Mutating a minibinder against a bacterial GIY-YIG domain-containing protein

The target was a bacterial GIY-YIG domain-containing protein: MAQREVFQPAVYIMANHKSGTIYIGVTSNLPQRVGQHREGVIEGFTRRYGCKRLFCFELHGSMEQAILREKQLKTGNRARKTMLIEAENPEGRDLFHDIAV

The starting binder was: MVIFESKNFLYVEFEKKGHFYAFAKMFLDGKWHYYLQSDLKPGRYVSKKEYLEFIEKHKDYIHLN

A model of the two together, with the target as the first chain:
């Protein structure tokens, strides 16, 4: 079976620092999308605010699951966001190397 | 352009002049929910009106039927 592209549906959070500005998004190809944010060649939110670190991510089996999870994160209270971020990445490390191919 | 579709769900991501855009709709709890995301703005849920206006604005890059 031939695979032509990475297919990795995900919800993710980019940030500039631990308590800073965040960008929450979804993608069908997490490594490619985070790489685009980190490169910063194209004008946009993450370039403008320096949100170059991948703070958190969750892989999902489908884009539908990823978007549903993103909805929960965006409408969830502080405890849900805190639980995801602090449980998985309390130091605010850039997780890009954990997903890079 | 990348498209994922099922009976109650549509997700599309595309690029326009190097910029990433995505939109989706999902049938949940008896109604449709609409989602937009781009390099300029993080993901957010929007009204049906705003969703349709976004699609119309970018229709030359979107090929749905």

Every structure and binding outcome described here was computed rather than measured.

1. The first trial made the binder mutations V2Q, Y35R and L40D. Tyr35 had rested against the target's Val26 and Glu70, while Val2 and Leu40 only grazed the surface. The modelled interface improved, and this became the parent sequence. Arg35 formed a salt bridge with target Glu70, and Asp40 another with target Arg48; either charge pair may have helped.

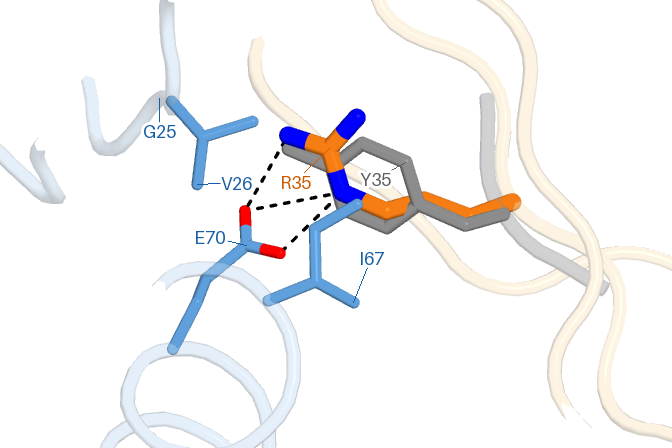
Y35R near target Val26 and Glu70, with the old side chain gray, the new one orange and target residues blue. Here and below, any dashes link polar atoms that lie close in one sampled model; the description keeps to bonds found in a majority of the models.

2. E15G and R35W replaced a hydrogen bond partner of target Gln36 and the arginine paired with target Glu70. Together they were predicted to weaken binding greatly. Gly15 made no stable contact, and although Trp35 packed against that glutamate and hydrogen-bonded to it, a neutral ring was probably a poor substitute for a positive charge.

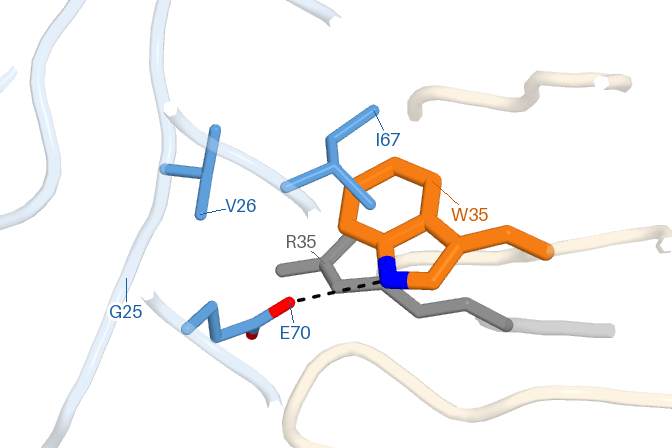
R35W beside target Val26, Ile67 and Glu70.

3. D39I, K41F and P42I altered the binder loop lying against target Tyr23 and Phe45, where Asp39 also paired with target Arg33. The variant was inferior by the score. Ile39 kept a backbone hydrogen bond but lost the salt bridge, and the binder's new Ile42 no longer packed against target Phe45. Either loss could have contributed.

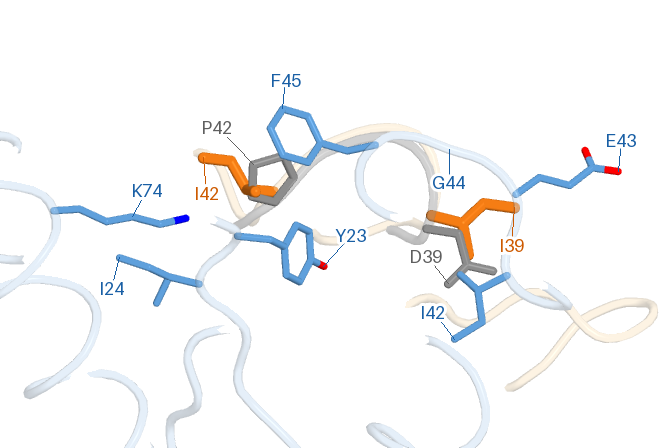
D39I and P42I near target Tyr23 and Phe45.

4. Next came H19D, F20R, L28I and Q37R. The first three positions had touched target Ile42, Arg33 and Lys71, respectively, and Gln37 had hydrogen-bonded to target Tyr12, Tyr23 and the Val26 backbone. The set was predicted to be severely damaging, and no reliable binding arrangement emerged. Disruption of the glutamine's network was one possible cause.

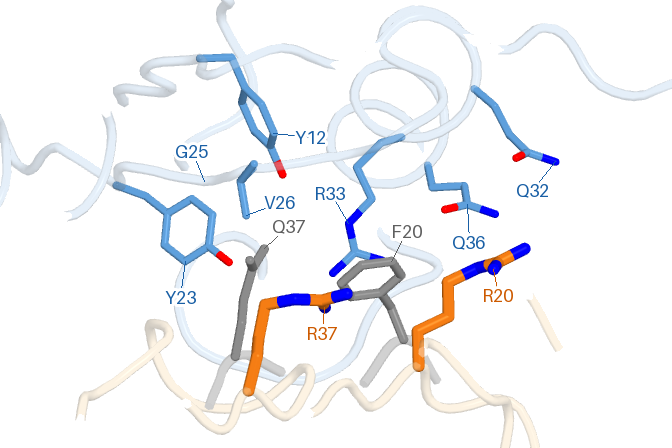
Q37R and F20R with target Tyr12, Tyr23 and Arg33.

5. This trial combined Q2R, Y11V, E15A and D39H. Gln2 had brushed target Ser28, Tyr11 had covered target Val26, Met63 and Ile67, and the two acids had engaged target Gln36 and Arg33. The modelled interface deteriorated sharply. Arg2 and His39 gained hydrogen bonds, apparently too little to offset the acids' lost interactions and the reduced reach of Val11.

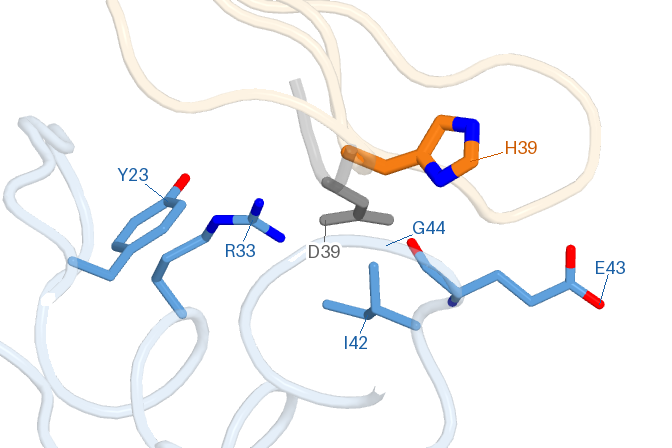
D39H near target Arg33, Ile42 and Glu43.

6. F4W, E13H, F20Q and Q37T spanned four binder strands. Phe4 and Glu13 had met the target around Ser28, Phe20 had leaned on target Arg33, and Gln37 had held its hydrogen bond network. The mutations were predicted to destabilize the complex greatly. The binder could not be placed with confidence, so contacts offered no explanation.

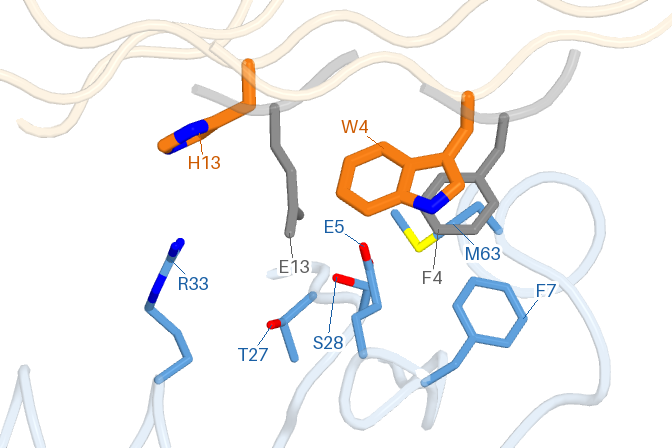
F4W and E13H near target Phe7, Ser28 and Met63.

7. F20W changed the ring against target Arg33, and M26I the side chain against target Glu64, Ile67 and Leu68. The pair was predicted to be advantageous and entered the parent sequence. Trp20 kept its partner, Ile26 retained the two hydrophobic ones, and Gln37 gained packing against target Tyr23. A snugger fit was plausible, though neither mutation was tested alone.

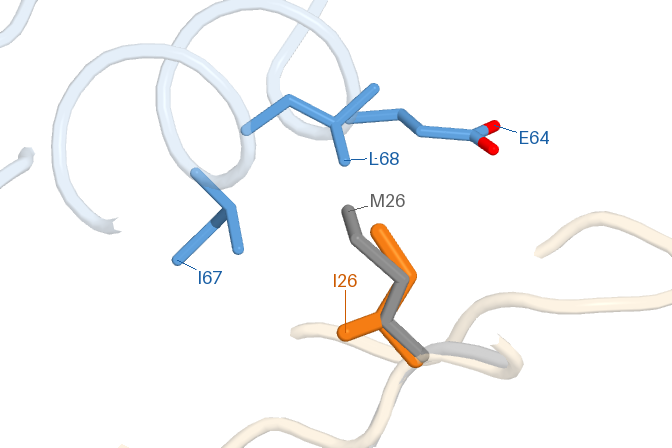
M26I beside target Glu64, Ile67 and Leu68.

8. E13N, H33R, R35M and D40A replaced residues that contacted the target's Ser28, Lys71, Glu70 and Arg48, respectively. By the score, the result was far inferior, and its placement on the target was uncertain. Removing the charges behind both salt bridges from the first trial may have been costly.

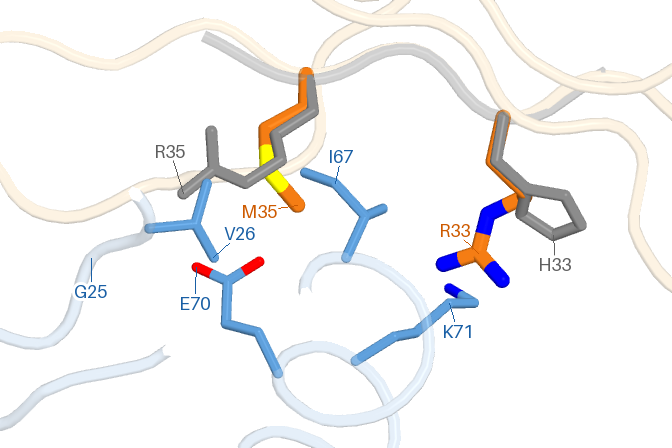
R35M and H33R, laid onto the parent's pose, near target Glu70 and Lys71.

9. Q2S, R35Y and P42V followed. Gln2 had skimmed target Ser28, Arg35 had paired with target Glu70, and Pro42 had lain against target Tyr23 and Phe45. Binding was predicted to weaken markedly. Ser2 and Val42 kept similar contacts, whereas Tyr35 offered packing without a salt bridge, again suggesting that the charge mattered.

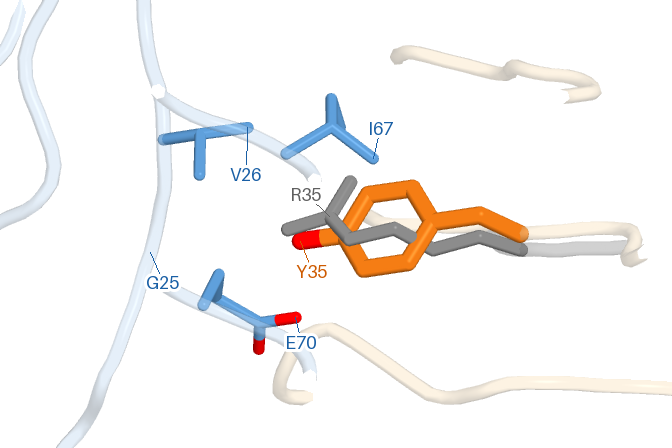
R35Y beside target Val26, Ile67 and Glu70.

10. D39V, G43Y and Y45Q changed the binder loop. Asp39 had paired with target Arg33, the Gly43 backbone had bonded to target Ile24 and Lys74, and Tyr45 had rested on target Lys71. The modelled interface deteriorated badly. Tyr43 added packing, but the salt bridge disappeared and Gln37 lost its bond to target Tyr23, perhaps because the new ring crowded its neighbours.

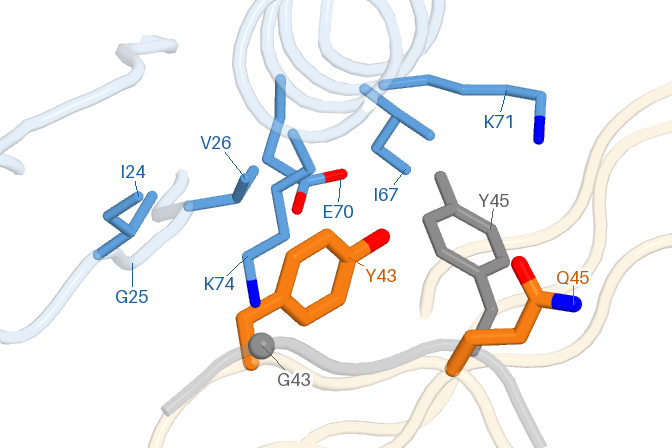
G43Y and Y45Q near target Ile24, Glu70, Lys71 and Lys74.

11. H19K, L28I and Y45E involved a histidine touching target Ile42, a leucine touching target Leu68 and Lys71, and a tyrosine on that same lysine. They were predicted to be tolerated, with little net change, and the parent sequence stayed. Lys19 and Ile28 preserved the packing, while Glu45 formed a salt bridge with the lysine, possibly compensating for the missing ring.

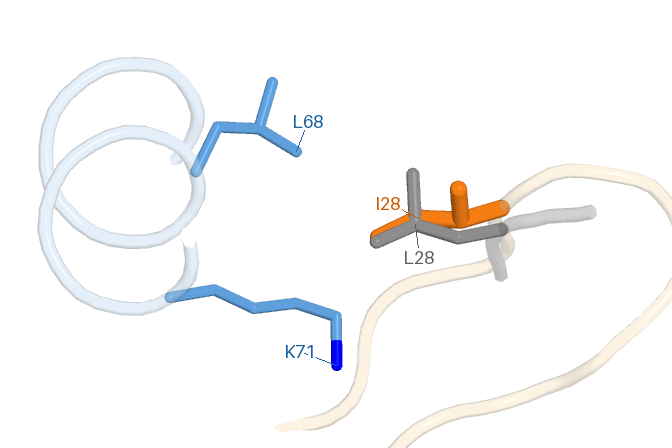
L28I beside target Leu68 and Lys71.

12. E15Q, W20F, D39W and P42L came together. Glu15 had bonded to target Gln36, Trp20 and Asp39 had engaged target Arg33, and Pro42 had touched target Tyr23 and Phe45. The combination was predicted to stabilize the complex and became the parent sequence. The binder shifted, with Leu42 nestling among target Tyr23, Ile42, Phe45 and Thr46, while Gln37 and the Ser38 backbone met target Arg33. The other new side chains made little contact, so the leucine's broader packing was a plausible but unisolated cause.

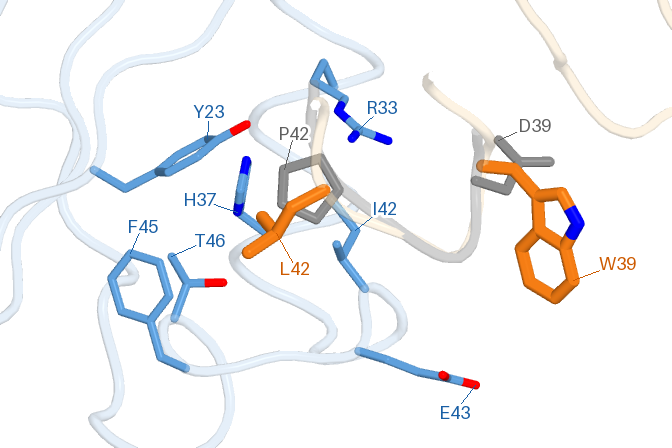
P42L and D39W near target Tyr23, Arg33 and Phe45, with the old binder laid onto the new pose.

13. The next mutations were Y11F, Q37A, S38A and L42F. Tyr11 had touched target Met63, Gln37 and Ser38 had held target Arg33, and Leu42 had occupied the patch around target Phe45. They were predicted to be highly damaging, and no dependable pose was found. Losing the glutamine's hydrogen bond to the target backbone or overfilling the patch might have been responsible.

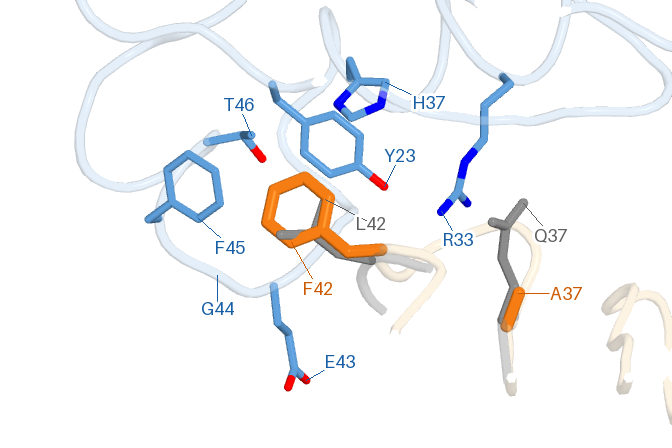
L42F and Q37A, laid onto the parent's pose, near target Tyr23, Arg33 and Phe45.

14. Q2W, H33E and Q37V replaced partners of the target's Phe7, Lys71 and Val26 backbone, respectively. This variant was inferior by the score. Trp2 added a hydrogen bond to target Glu5, and Glu33 a salt bridge to target Lys71. Valine's side chain, however, could not hydrogen-bond as the glutamine had, which may have outweighed both gains.

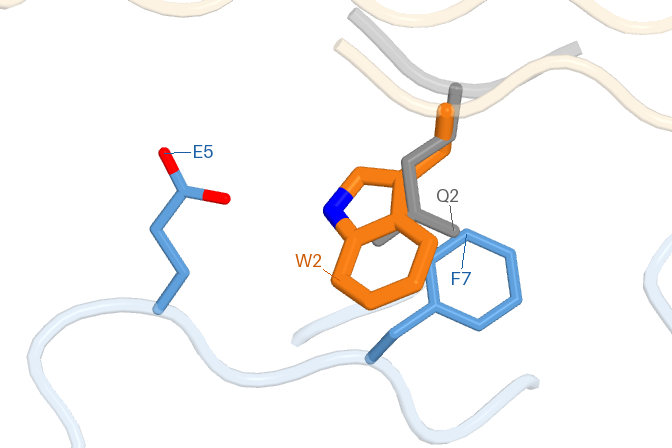
Q2W beside target Glu5 and Phe7.

15. F9R, Y11M, Q37L and Y45D removed three rings and the glutamine bonded to target Val26. Phe9 had covered target Met63, Glu64 and Ile67, Tyr11 had shared the methionine, and Tyr45 had met target Glu70 and Lys71. A large destabilization of the complex was predicted, without a trustworthy pose. Among other possibilities, arginine may have suited the largely hydrophobic patch poorly.

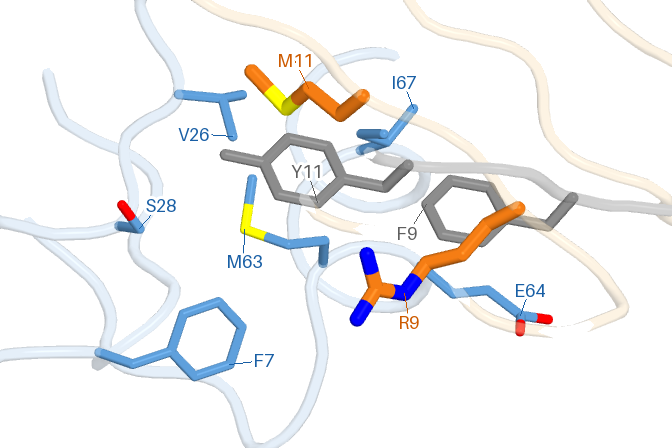
F9R and Y11M near target Met63, Glu64 and Ile67.

16. In S6N, F20W, S38R and Y45L, the serines had bonded to target Glu64 and Arg33, Phe20 had grazed target Ser28, and Tyr45 had engaged target Glu70 and Lys71. The modelled interface deteriorated substantially. Asn6 kept its bond, but Arg38 and Leu45 scarcely reached the target, and Gln37 lost its bond to target Val26. Several losses probably added up.

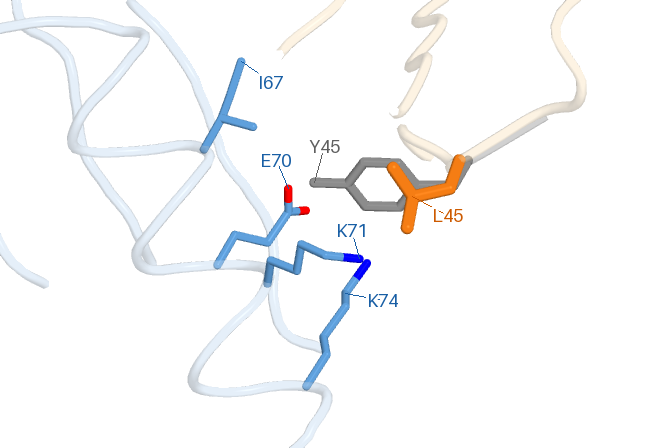
Y45L near target Glu70 and Lys71.

17. F4Y, Q15N, D40G and L42R were tried next. Phe4 had touched target Phe7, Gln15 had lacked a steady partner, Asp40 had shared a backbone bond with target Glu43, and Leu42 had filled its hydrophobic patch. Binding was predicted to weaken greatly. The binder moved, Gly40 lost the backbone bond, and Arg42 kept only target Tyr23 and Phe45, suggesting a loosened loop.

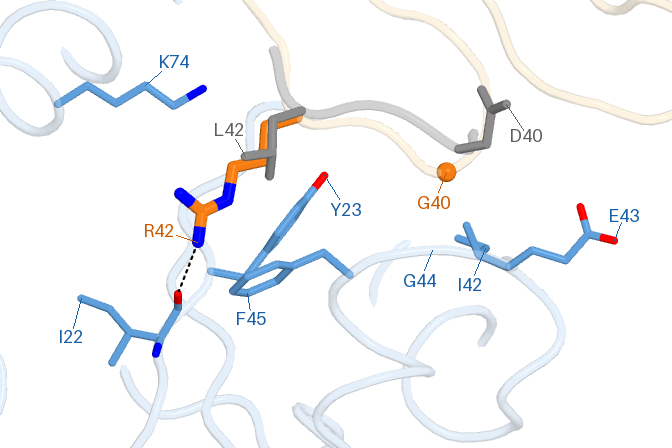
L42R and D40G near target Tyr23, Glu43 and Phe45, with the old binder laid onto the new pose.

18. Y11V and L42R changed just the ring on target Met63 and the leucine among target Tyr23, Ile42, Phe45 and Thr46. The pair was far inferior by the score. In a shifted pose, Arg42 bonded to the backbone of target Ile22 but packed only against target Tyr23, and binder Phe9 lost hydrophobic contacts. Either mutation could have unseated the binder.

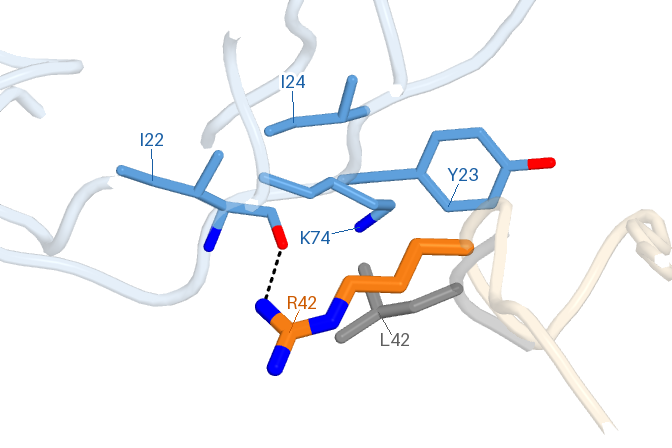
L42R near target Ile22 and Tyr23, with the old binder laid onto the new pose.

19. Q15W, L42Y and G43V enlarged the unengaged Gln15, the same leucine, and a glycine whose backbone bonded to target Tyr23. They were predicted to be strongly damaging. The pose changed, and although Trp15 reached target Gln32 and Gln36 and Val43 met target Lys74, Tyr42 retained only target Phe45. The loop probably accommodated the extra bulk poorly.

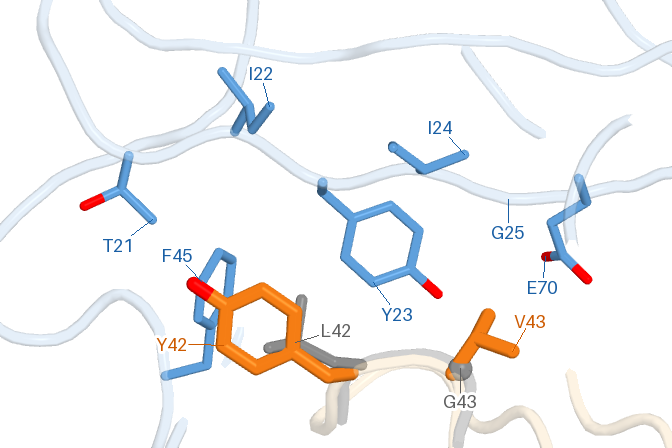
L42Y and G43V near target Tyr23 and Phe45, with the old binder laid onto the new pose.

The best design came from trial 12 and carried V2Q, E15Q, M26I, Y35R, D39W, L40D and P42L. It was far superior to the start by the score, with a confidently predicted interface: MQIFESKNFLYVEFQKKGHFYAFAKIFLDGKWHYRLQSWDKLGRYVSKKEYLEFIEKHKDYIHLN

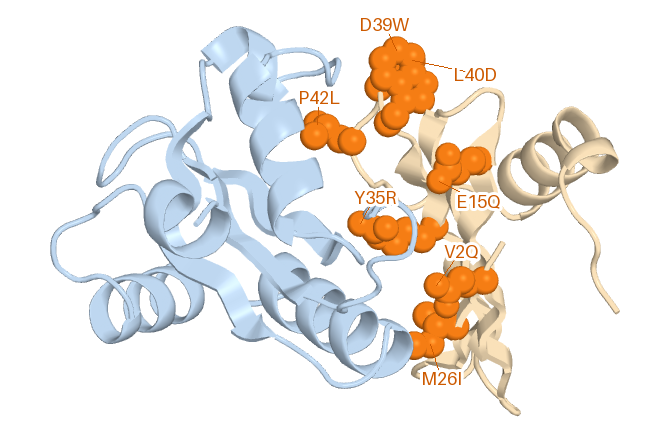
The final complex, with the target pale blue, the binder pale orange and side chains that differ from the start as orange spheres.

The predictions favored hydrophobic cover for the target helix bearing Met63, Ile67 and Leu68, supplied by aromatic Phe9 and Tyr11 and aliphatic Ile26 and Leu28 on the binder. They also favored a positive charge at binder position 35 facing target Glu70, glutamine at 37 to hydrogen-bond with the target backbone, and leucine at 42 for the patch around target Tyr23 and Phe45.

Designs fared worse in the predictions whenever they replaced the binder's Tyr11, Arg35 or Gln37, enlarged Gly43, or put arginine or an aromatic ring at position 42. Those mutations always came with others, so their individual costs remained inferences, but new contacts elsewhere did not rescue them.